Scientist: The target is arsenate reductase, and the binder is a nanobody.

Target sequence: MSVSVYGIPNCDTVRKARNWLTQNNITHSFCDIRKEPLSQELLAGWLATAGSDVLLNKRSSTWRQLSPAEQQTTATADVIRLLQTYPILLKRPVLVAADSLLVGFNQQQWQQQLEVSE

Starting nanobody: EVQLVESGGGLVQPGGSLRLSCAASGFTLRFTAMSWVRQAPGKGLEWIGRIDFRGITEYNPSLESLVTISRDNSKNTLYLQMNSLRAEDTATYYCARGRATRPSYSLSDLKYWGQGTTVTVSS

Structure prediction before any mutation:
């Protein structure tokens, strides 16, 4: 069983997600997205599955400082470049499991998708 | 709770086509892998294929030319398109899923099942 969590270690939602996983005995590895750049191939797959509206953190101050043209970007290659340039724009955490992808921590959603029993 | 409801079965002539639906509730279908399985009368379960969360499909080699698995994520619905149907394709068809943290490649990996929809191929 292999679960990977991508995010920033001191982010509140990432800490909540990792604590929840530990409490439910789900072993995971962690990837700090500021220290290990995300590949084009990985990001393309996540965009194909979840879409840019789900993956982009539009509530960040970095997003608000982008030009209007950058904020209107919809082409996959341009979104990938944006996420590689500004990793903080990735909505966090991203969980990758064998048969599932989850973006952003929502305990009810994660319970339902990961089949965590009480 | 996880629920799966198949529909679209019925009587079809040999050589015909049919599309089955599987309405999912209690989870988001686009983010998990799903499978189709069938059981002919008096026979065991036969795995048809799966679609993972990336949209990549895998099929039973003996059925690969006859079936296509797809989904509509806006409707949270899984589909099985069947073509060139023969009498031997008469069966109850089920959609199913396993646990998200483990690959669901075998029948024993599938945990949640629908009630099934019956397809009869007869002239």
């Amino acid at each position: 069983m292999s679960v990977s969590v991508y995010g920033i270690p001191n982010c509140d939602t990432v800490r909540k997600a990792r604590n929840w996983l530990t409490q439910n005995n789900i072993t995971h590895s962690f990837c700090d997205i500021r220290k290990e750049p995300l590949s084009q191939e990985l990001l393309a797959g996540w965009l194909a599955t979840a879409g840019s509206d789900v993956l982009l953190n539009k509530r960040s101050s970095t997003w608000r400082q982008l030009s209007p043209a950058e904020q209107q970007t919809t082409a996959t290659a341009d979104v990938i470049r944006l996420l590689q340039t500004y990793p903080i724009l990735l909505k966090r955490p991203v969980l990758v499991a064998a048969d599932s992808l989850l973006v952003g921590f929502n305990q009810q959603q994660w319970q339902q998708q990961l089949e965590v029993s009480e | 709770e996880v629920q799966l409801v198949e529909s679209g079965g019925g009587l079809v002539q040999p050589g015909g086509s049919l599309r089955l639906s599987c309405a999912a509730s209690g989870f988001t279908l686009r983010f998990t892998a799903m499978s189709w399985v069938r059981q002919a009368p008096g026979k065991g379960l036969e795995w048809i294929g799966r679609i993972d969360f990336r949209g990549i499909t895998e099929y039973n080699p003996s059925l690969e030319s006859l079936v296509t698995i797809s989904r509509d994520n806006s409707k949270n619905t899984l589909y099985l398109q069947m073509n060139s149907l023969r009498a031997e394709d008469t069966a109850t068809y089920y959609c199913a899923r396993g646990r998200a943290t483990r690959p669901s490649y075998s029948l024993s990996d599938l945990k949640y099942w629908g009630q099934g929809t019956t397809v009869t191929v007869s002239s």

Where is the site?

Colleague: It spans the target's strands and turn from A97 to V103, helices around T49 and Q113, and both chain ends. Numbering is sequential along each chain, without an antibody scheme. All structures and outcomes here are computed, not measured.

Scientist: What does F31→W do in CDR1?

Colleague: It gives a predicted gain, so this mutant becomes the parent, the best design so far. Phenylalanine rests against target T49, A50 and L101, with backbone hydrogen bonds to S100 and L101. Tryptophan keeps these and reaches target L102 and Q113, so its larger ring probably fills this mostly nonpolar patch better. Binder A100 also gains a backbone hydrogen bond to target E115.

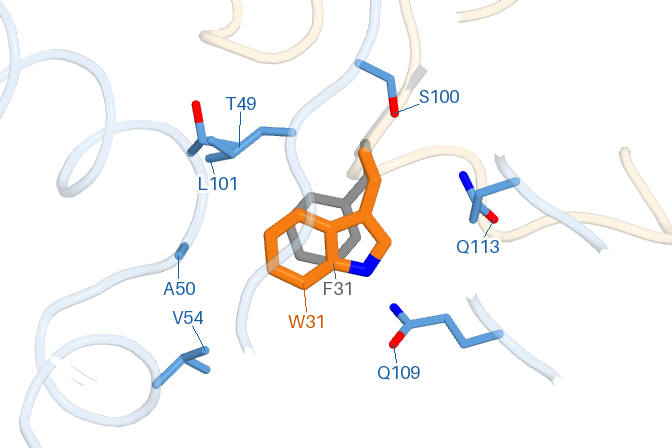
F31→W, with the old side chain gray, the new one orange and target residues, including T49, L101 and Q113, blue. The close-ups each come from a single predicted structure, whose polar contacts are dashed; the text counts only contacts that most of the models share.

Scientist: And R50→N in CDR2?

Colleague: That ranks far worse. Arginine forms a salt bridge with target D99, and the mutant has no reliable placement. Short, neutral asparagine presumably cannot replace that charge pairing.

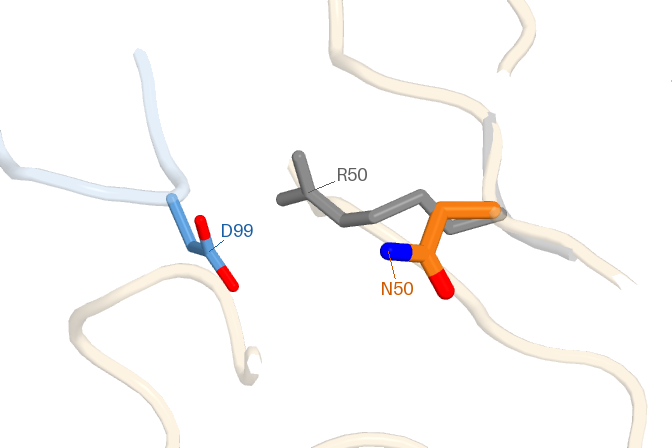
R50→N laid onto the parent's pose, beside target D99.

Scientist: What about R54→T in the same loop?

Colleague: Computed binding is about level, and the parent keeps arginine. Either residue lies against target G45. Binder W31 and R102 pick up target V3's neighbor M1 and V103 between them, while binder R97 loses its packing against target E115.

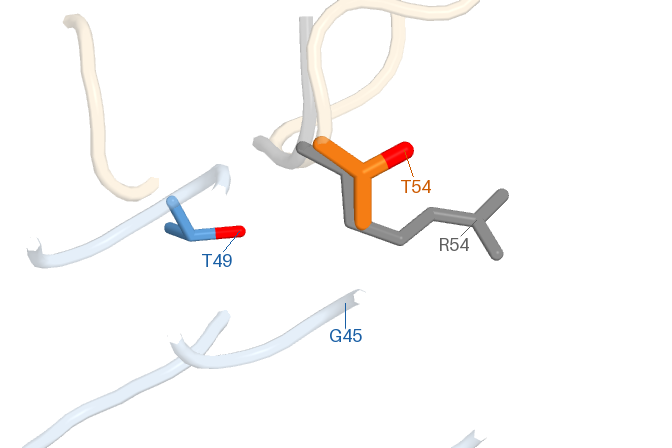
R54→T with target G45 and T49.

Scientist: Suppose T32→E in CDR1 comes with S104→Y in CDR3?

Colleague: The pair is a predicted loss, with an uncertain pose. Binder T32 only grazes target D99, S100 and Q113, while S104 hydrogen-bonds to that aspartate through backbone and side chain. Glutamate might repel it and tyrosine might crowd it, but this mutant cannot separate the effects.

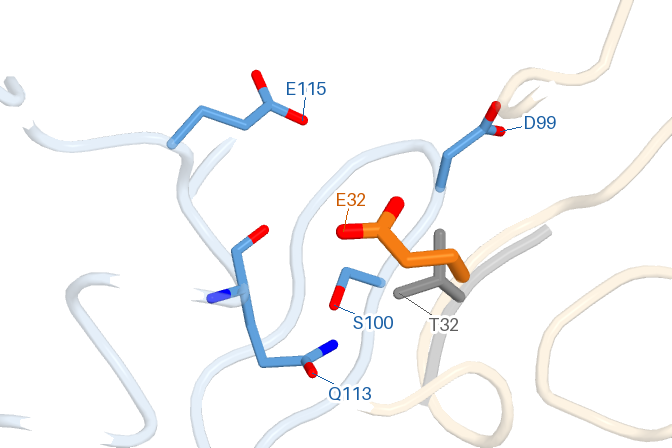
T32→E laid onto the parent's pose, near target D99, S100, Q113 and E115.

Scientist: How about A33→D in CDR1 with P103→Y in CDR3?

Colleague: Computed binding goes down sharply, and no dependable pose emerges. Binder A33 sits against target D99, their backbones hydrogen-bonded, and binder P103 touches target A98. An acid beside an acid, a bulky ring replacing proline, or both could be responsible.

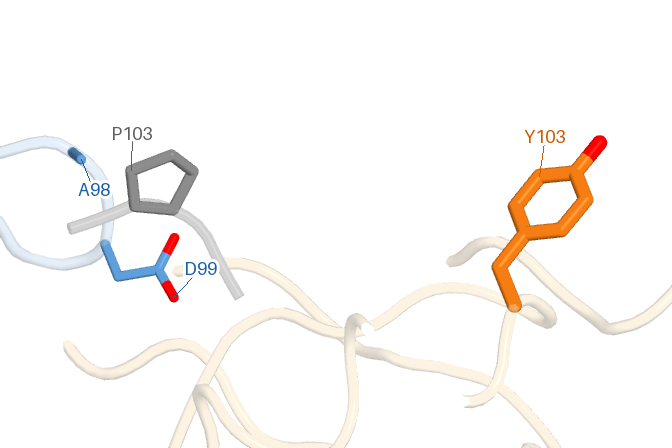
P103→Y laid onto the parent's pose, by target A98 and D99.

Scientist: And F27→L in CDR1 with F53→R in CDR2?

Colleague: This mutant ranks worse. Leucine settles against target Q113, which phenylalanine only brushes. Arginine retains the old ring's contacts with target T49, S100 and L101 but loses D99. Binder R97 gains a hydrogen bond to target Q113's backbone, while binder W31 loses its bond to target S100. Those losses may outweigh the gains, though neither edit is isolated.

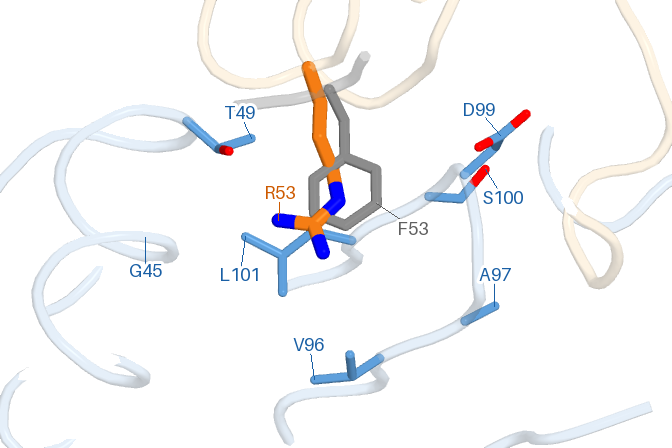
F53→R among target residues including T49, D99, S100 and L101.

Scientist: What happens with T101→N in CDR3?

Colleague: A large predicted loss. Threonine leans on target V3, and with asparagine the binder cannot be placed reliably. Threonine's methyl group plausibly suits that valine better than a polar amide does.

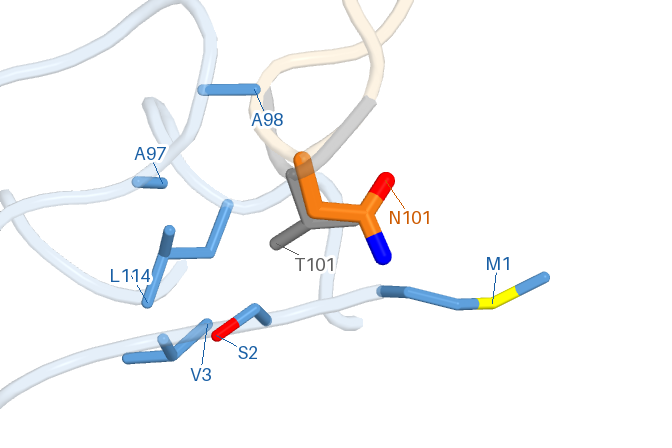
T101→N with target residues including M1, V3 and L114.

Scientist: What does S104→Y do alone?

Colleague: It ranks far worse, leaving the pose unresolved. Serine's small hydroxyl hydrogen-bonds to target D99, and tyrosine probably holds its own too far out. The loss is milder when T32→E accompanies it, which the contacts don't explain.

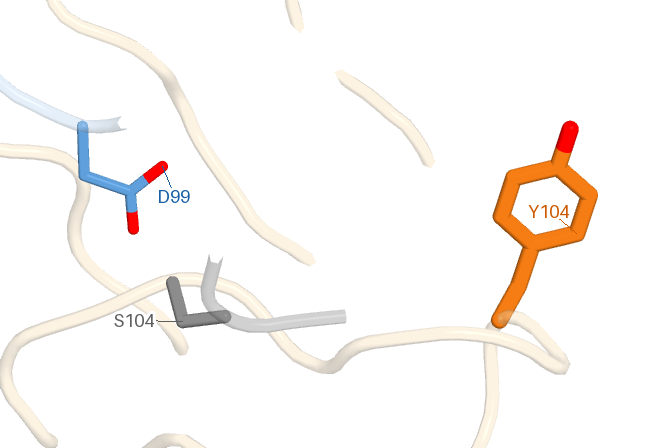
S104→Y laid onto the parent's pose, next to target D99.

Scientist: And G26→L in CDR1?

Colleague: The ranking is essentially unchanged, so glycine stays. Both residues merely skim target Q112, suggesting that leucine has little to rest against. Binder R97 gains a hydrogen bond to target Q113's backbone, without evident benefit.

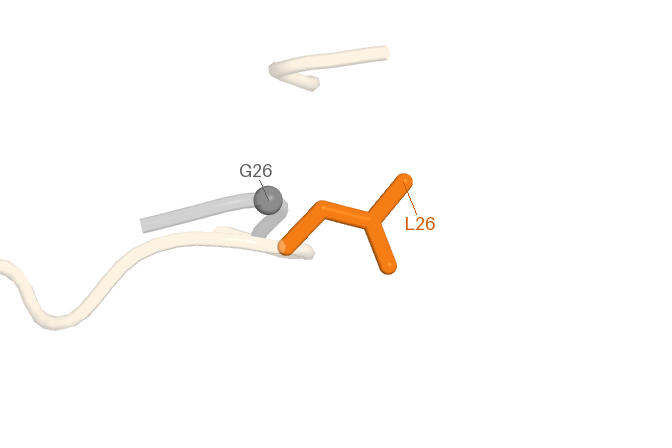
G26→L, with no target residue near enough to draw.

Scientist: What about G98→Y in CDR3?

Colleague: Computed binding drops steeply. Glycine makes only glancing contact with target E115, yet the mutant has no trustworthy pose. The loop may need glycine's small size or backbone freedom.

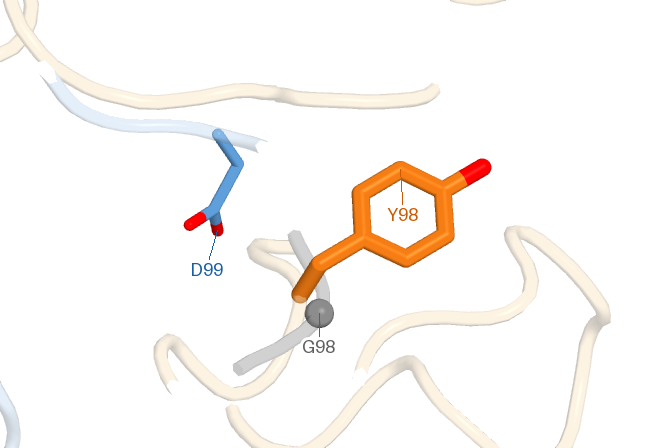
G98→Y with target D99.

Scientist: How does A100→I fare, also in CDR3?

Colleague: It ranks much worse, and its placement is uncertain. Alanine nestles against target L114 while its backbone hydrogen-bonds to target D99 and E115. A larger side chain probably pushes that backbone out of reach.

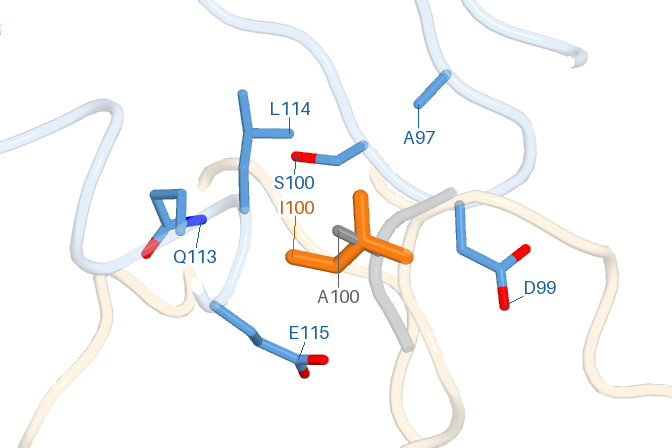
A100→I amid target residues including D99, L114 and E115.

Scientist: And F27→E in CDR1?

Colleague: Computed binding goes down, with no clear pose. Phenylalanine has only faint contact with target Q112 and Q113, so direct contacts explain little. A nonpolar residue here may help support the loop.

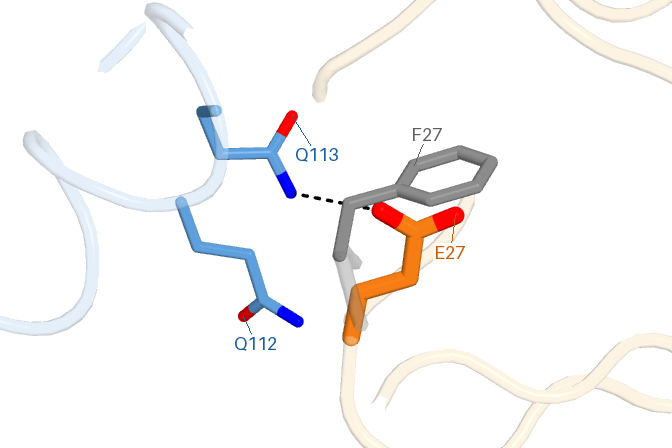
F27→E near target Q112 and Q113.

Scientist: What if W31→T in CDR1 accompanies A100→W in CDR3?

Colleague: The predicted loss is large, and the binder finds no convincing position. Threonine is unlikely to cover tryptophan's patch on target T49, A50, L101, L102 and Q113. The new tryptophan may meanwhile crowd target L114, consistent with the isoleucine mutant. Their separate shares are unknown.

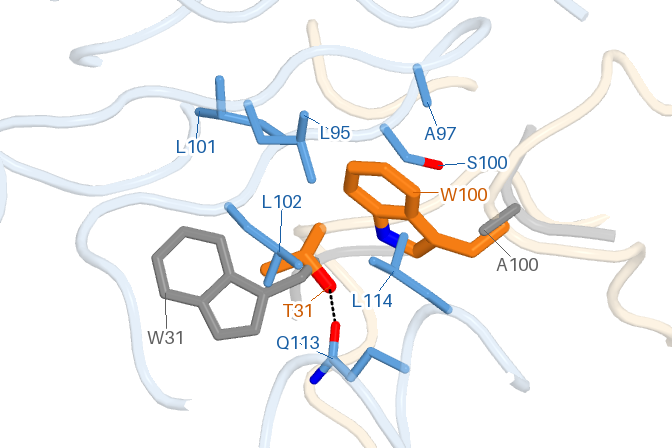
W31→T and A100→W, with target residues including L101, L102, Q113 and L114.

Scientist: How about F27→I in CDR1 with F53→P in CDR2?

Colleague: That ranks far better and becomes the parent. Isoleucine makes firmer contact with target Q113 than phenylalanine does. Proline gives up target L101 but stays against T49, D99 and S100, keeping the backbone hydrogen bond to T49. Binder R30 now meets target T49, and binder R97 hydrogen-bonds to target Q113's backbone.

Proline may stiffen CDR2 in a suitable shape, and isoleucine may seat CDR1 better. Neither can take sole credit, and the same Q113 contacts appear in the poorer F27→L, F53→R mutant.

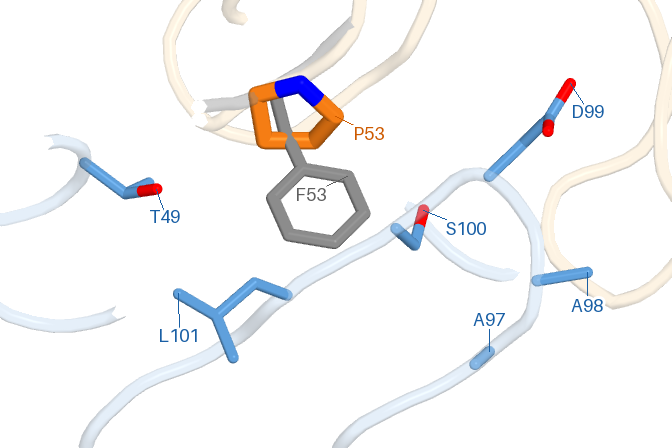
F53→P with target residues including T49, D99, S100 and L101.

Scientist: What does L107→V do in CDR3?

Colleague: Computed binding goes up, and this mutant is the new parent. Neither residue stays in touch with the target, so contacts don't explain it. An indirect effect on loop shape is possible.

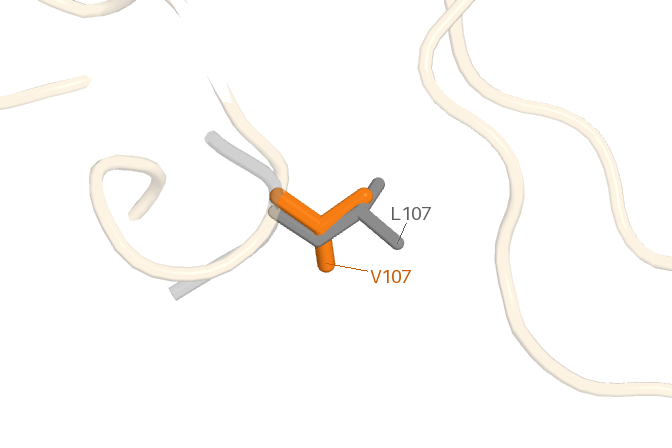
L107→V, with no target residue close enough to show.

Scientist: And R54→N in CDR2?

Colleague: It is a large predicted loss. Asparagine keeps arginine's contact with target G45 and backbone hydrogen bond to T49, and adds a side-chain bond to T49. Binder W31 gains target V103, while binder P103 loses target A98. This hardly explains so large a drop, especially as threonine is tolerated in an earlier parent. An added hydrogen bond does not ensure a better ranking.

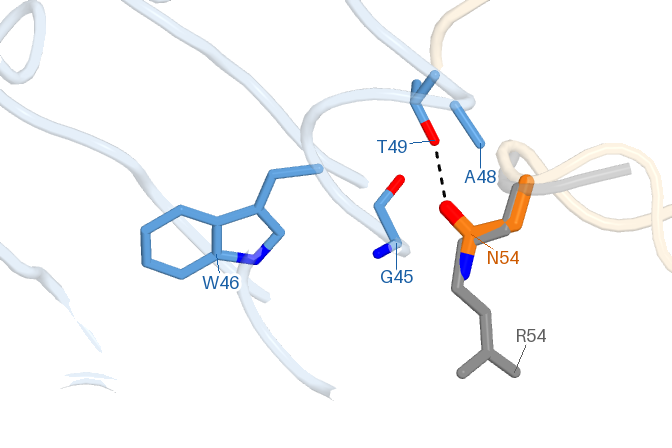
R54→N with target G45, W46, A48 and T49.

Scientist: Which design ranks best overall?

Colleague: The one carrying F27→I, F31→W, F53→P and L107→V. It ranks far better than the start, and its interface is confidently predicted.

Its sequence: EVQLVESGGGLVQPGGSLRLSCAASGITLRWTAMSWVRQAPGKGLEWIGRIDPRGITEYNPSLESLVTISRDNSKNTLYLQMNSLRAEDTATYYCARGRATRPSYSVSDLKYWGQGTTVTVSS

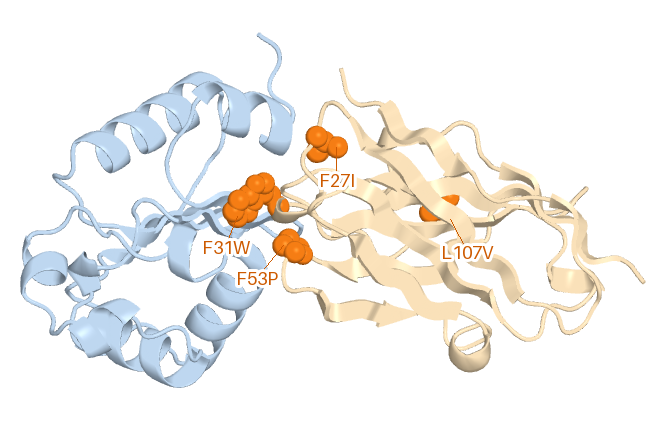
The final complex, with the target pale blue, the binder pale orange and side chains that differ from the start as orange spheres.

Scientist: So what does this target want from a binder?

Colleague: The predictions favor surrounding target D99 with a positive charge from binder R50, a small hydroxyl from S104, and backbone hydrogen bonds from A33 and A100. They favor a broad aromatic, binder W31, over target T49, A50, L101 and L102, and binder T101 against target V3. Nonpolar I27 and rigid P53 suit the binder as a pair, and its V107 helps without steady contact.

They disfavor bulk at binder positions 98, 100 and 104, asparagine at 50, 54 or 101, and glutamate at 27. Acids near target D99 also look unpromising, although that evidence comes only from paired edits.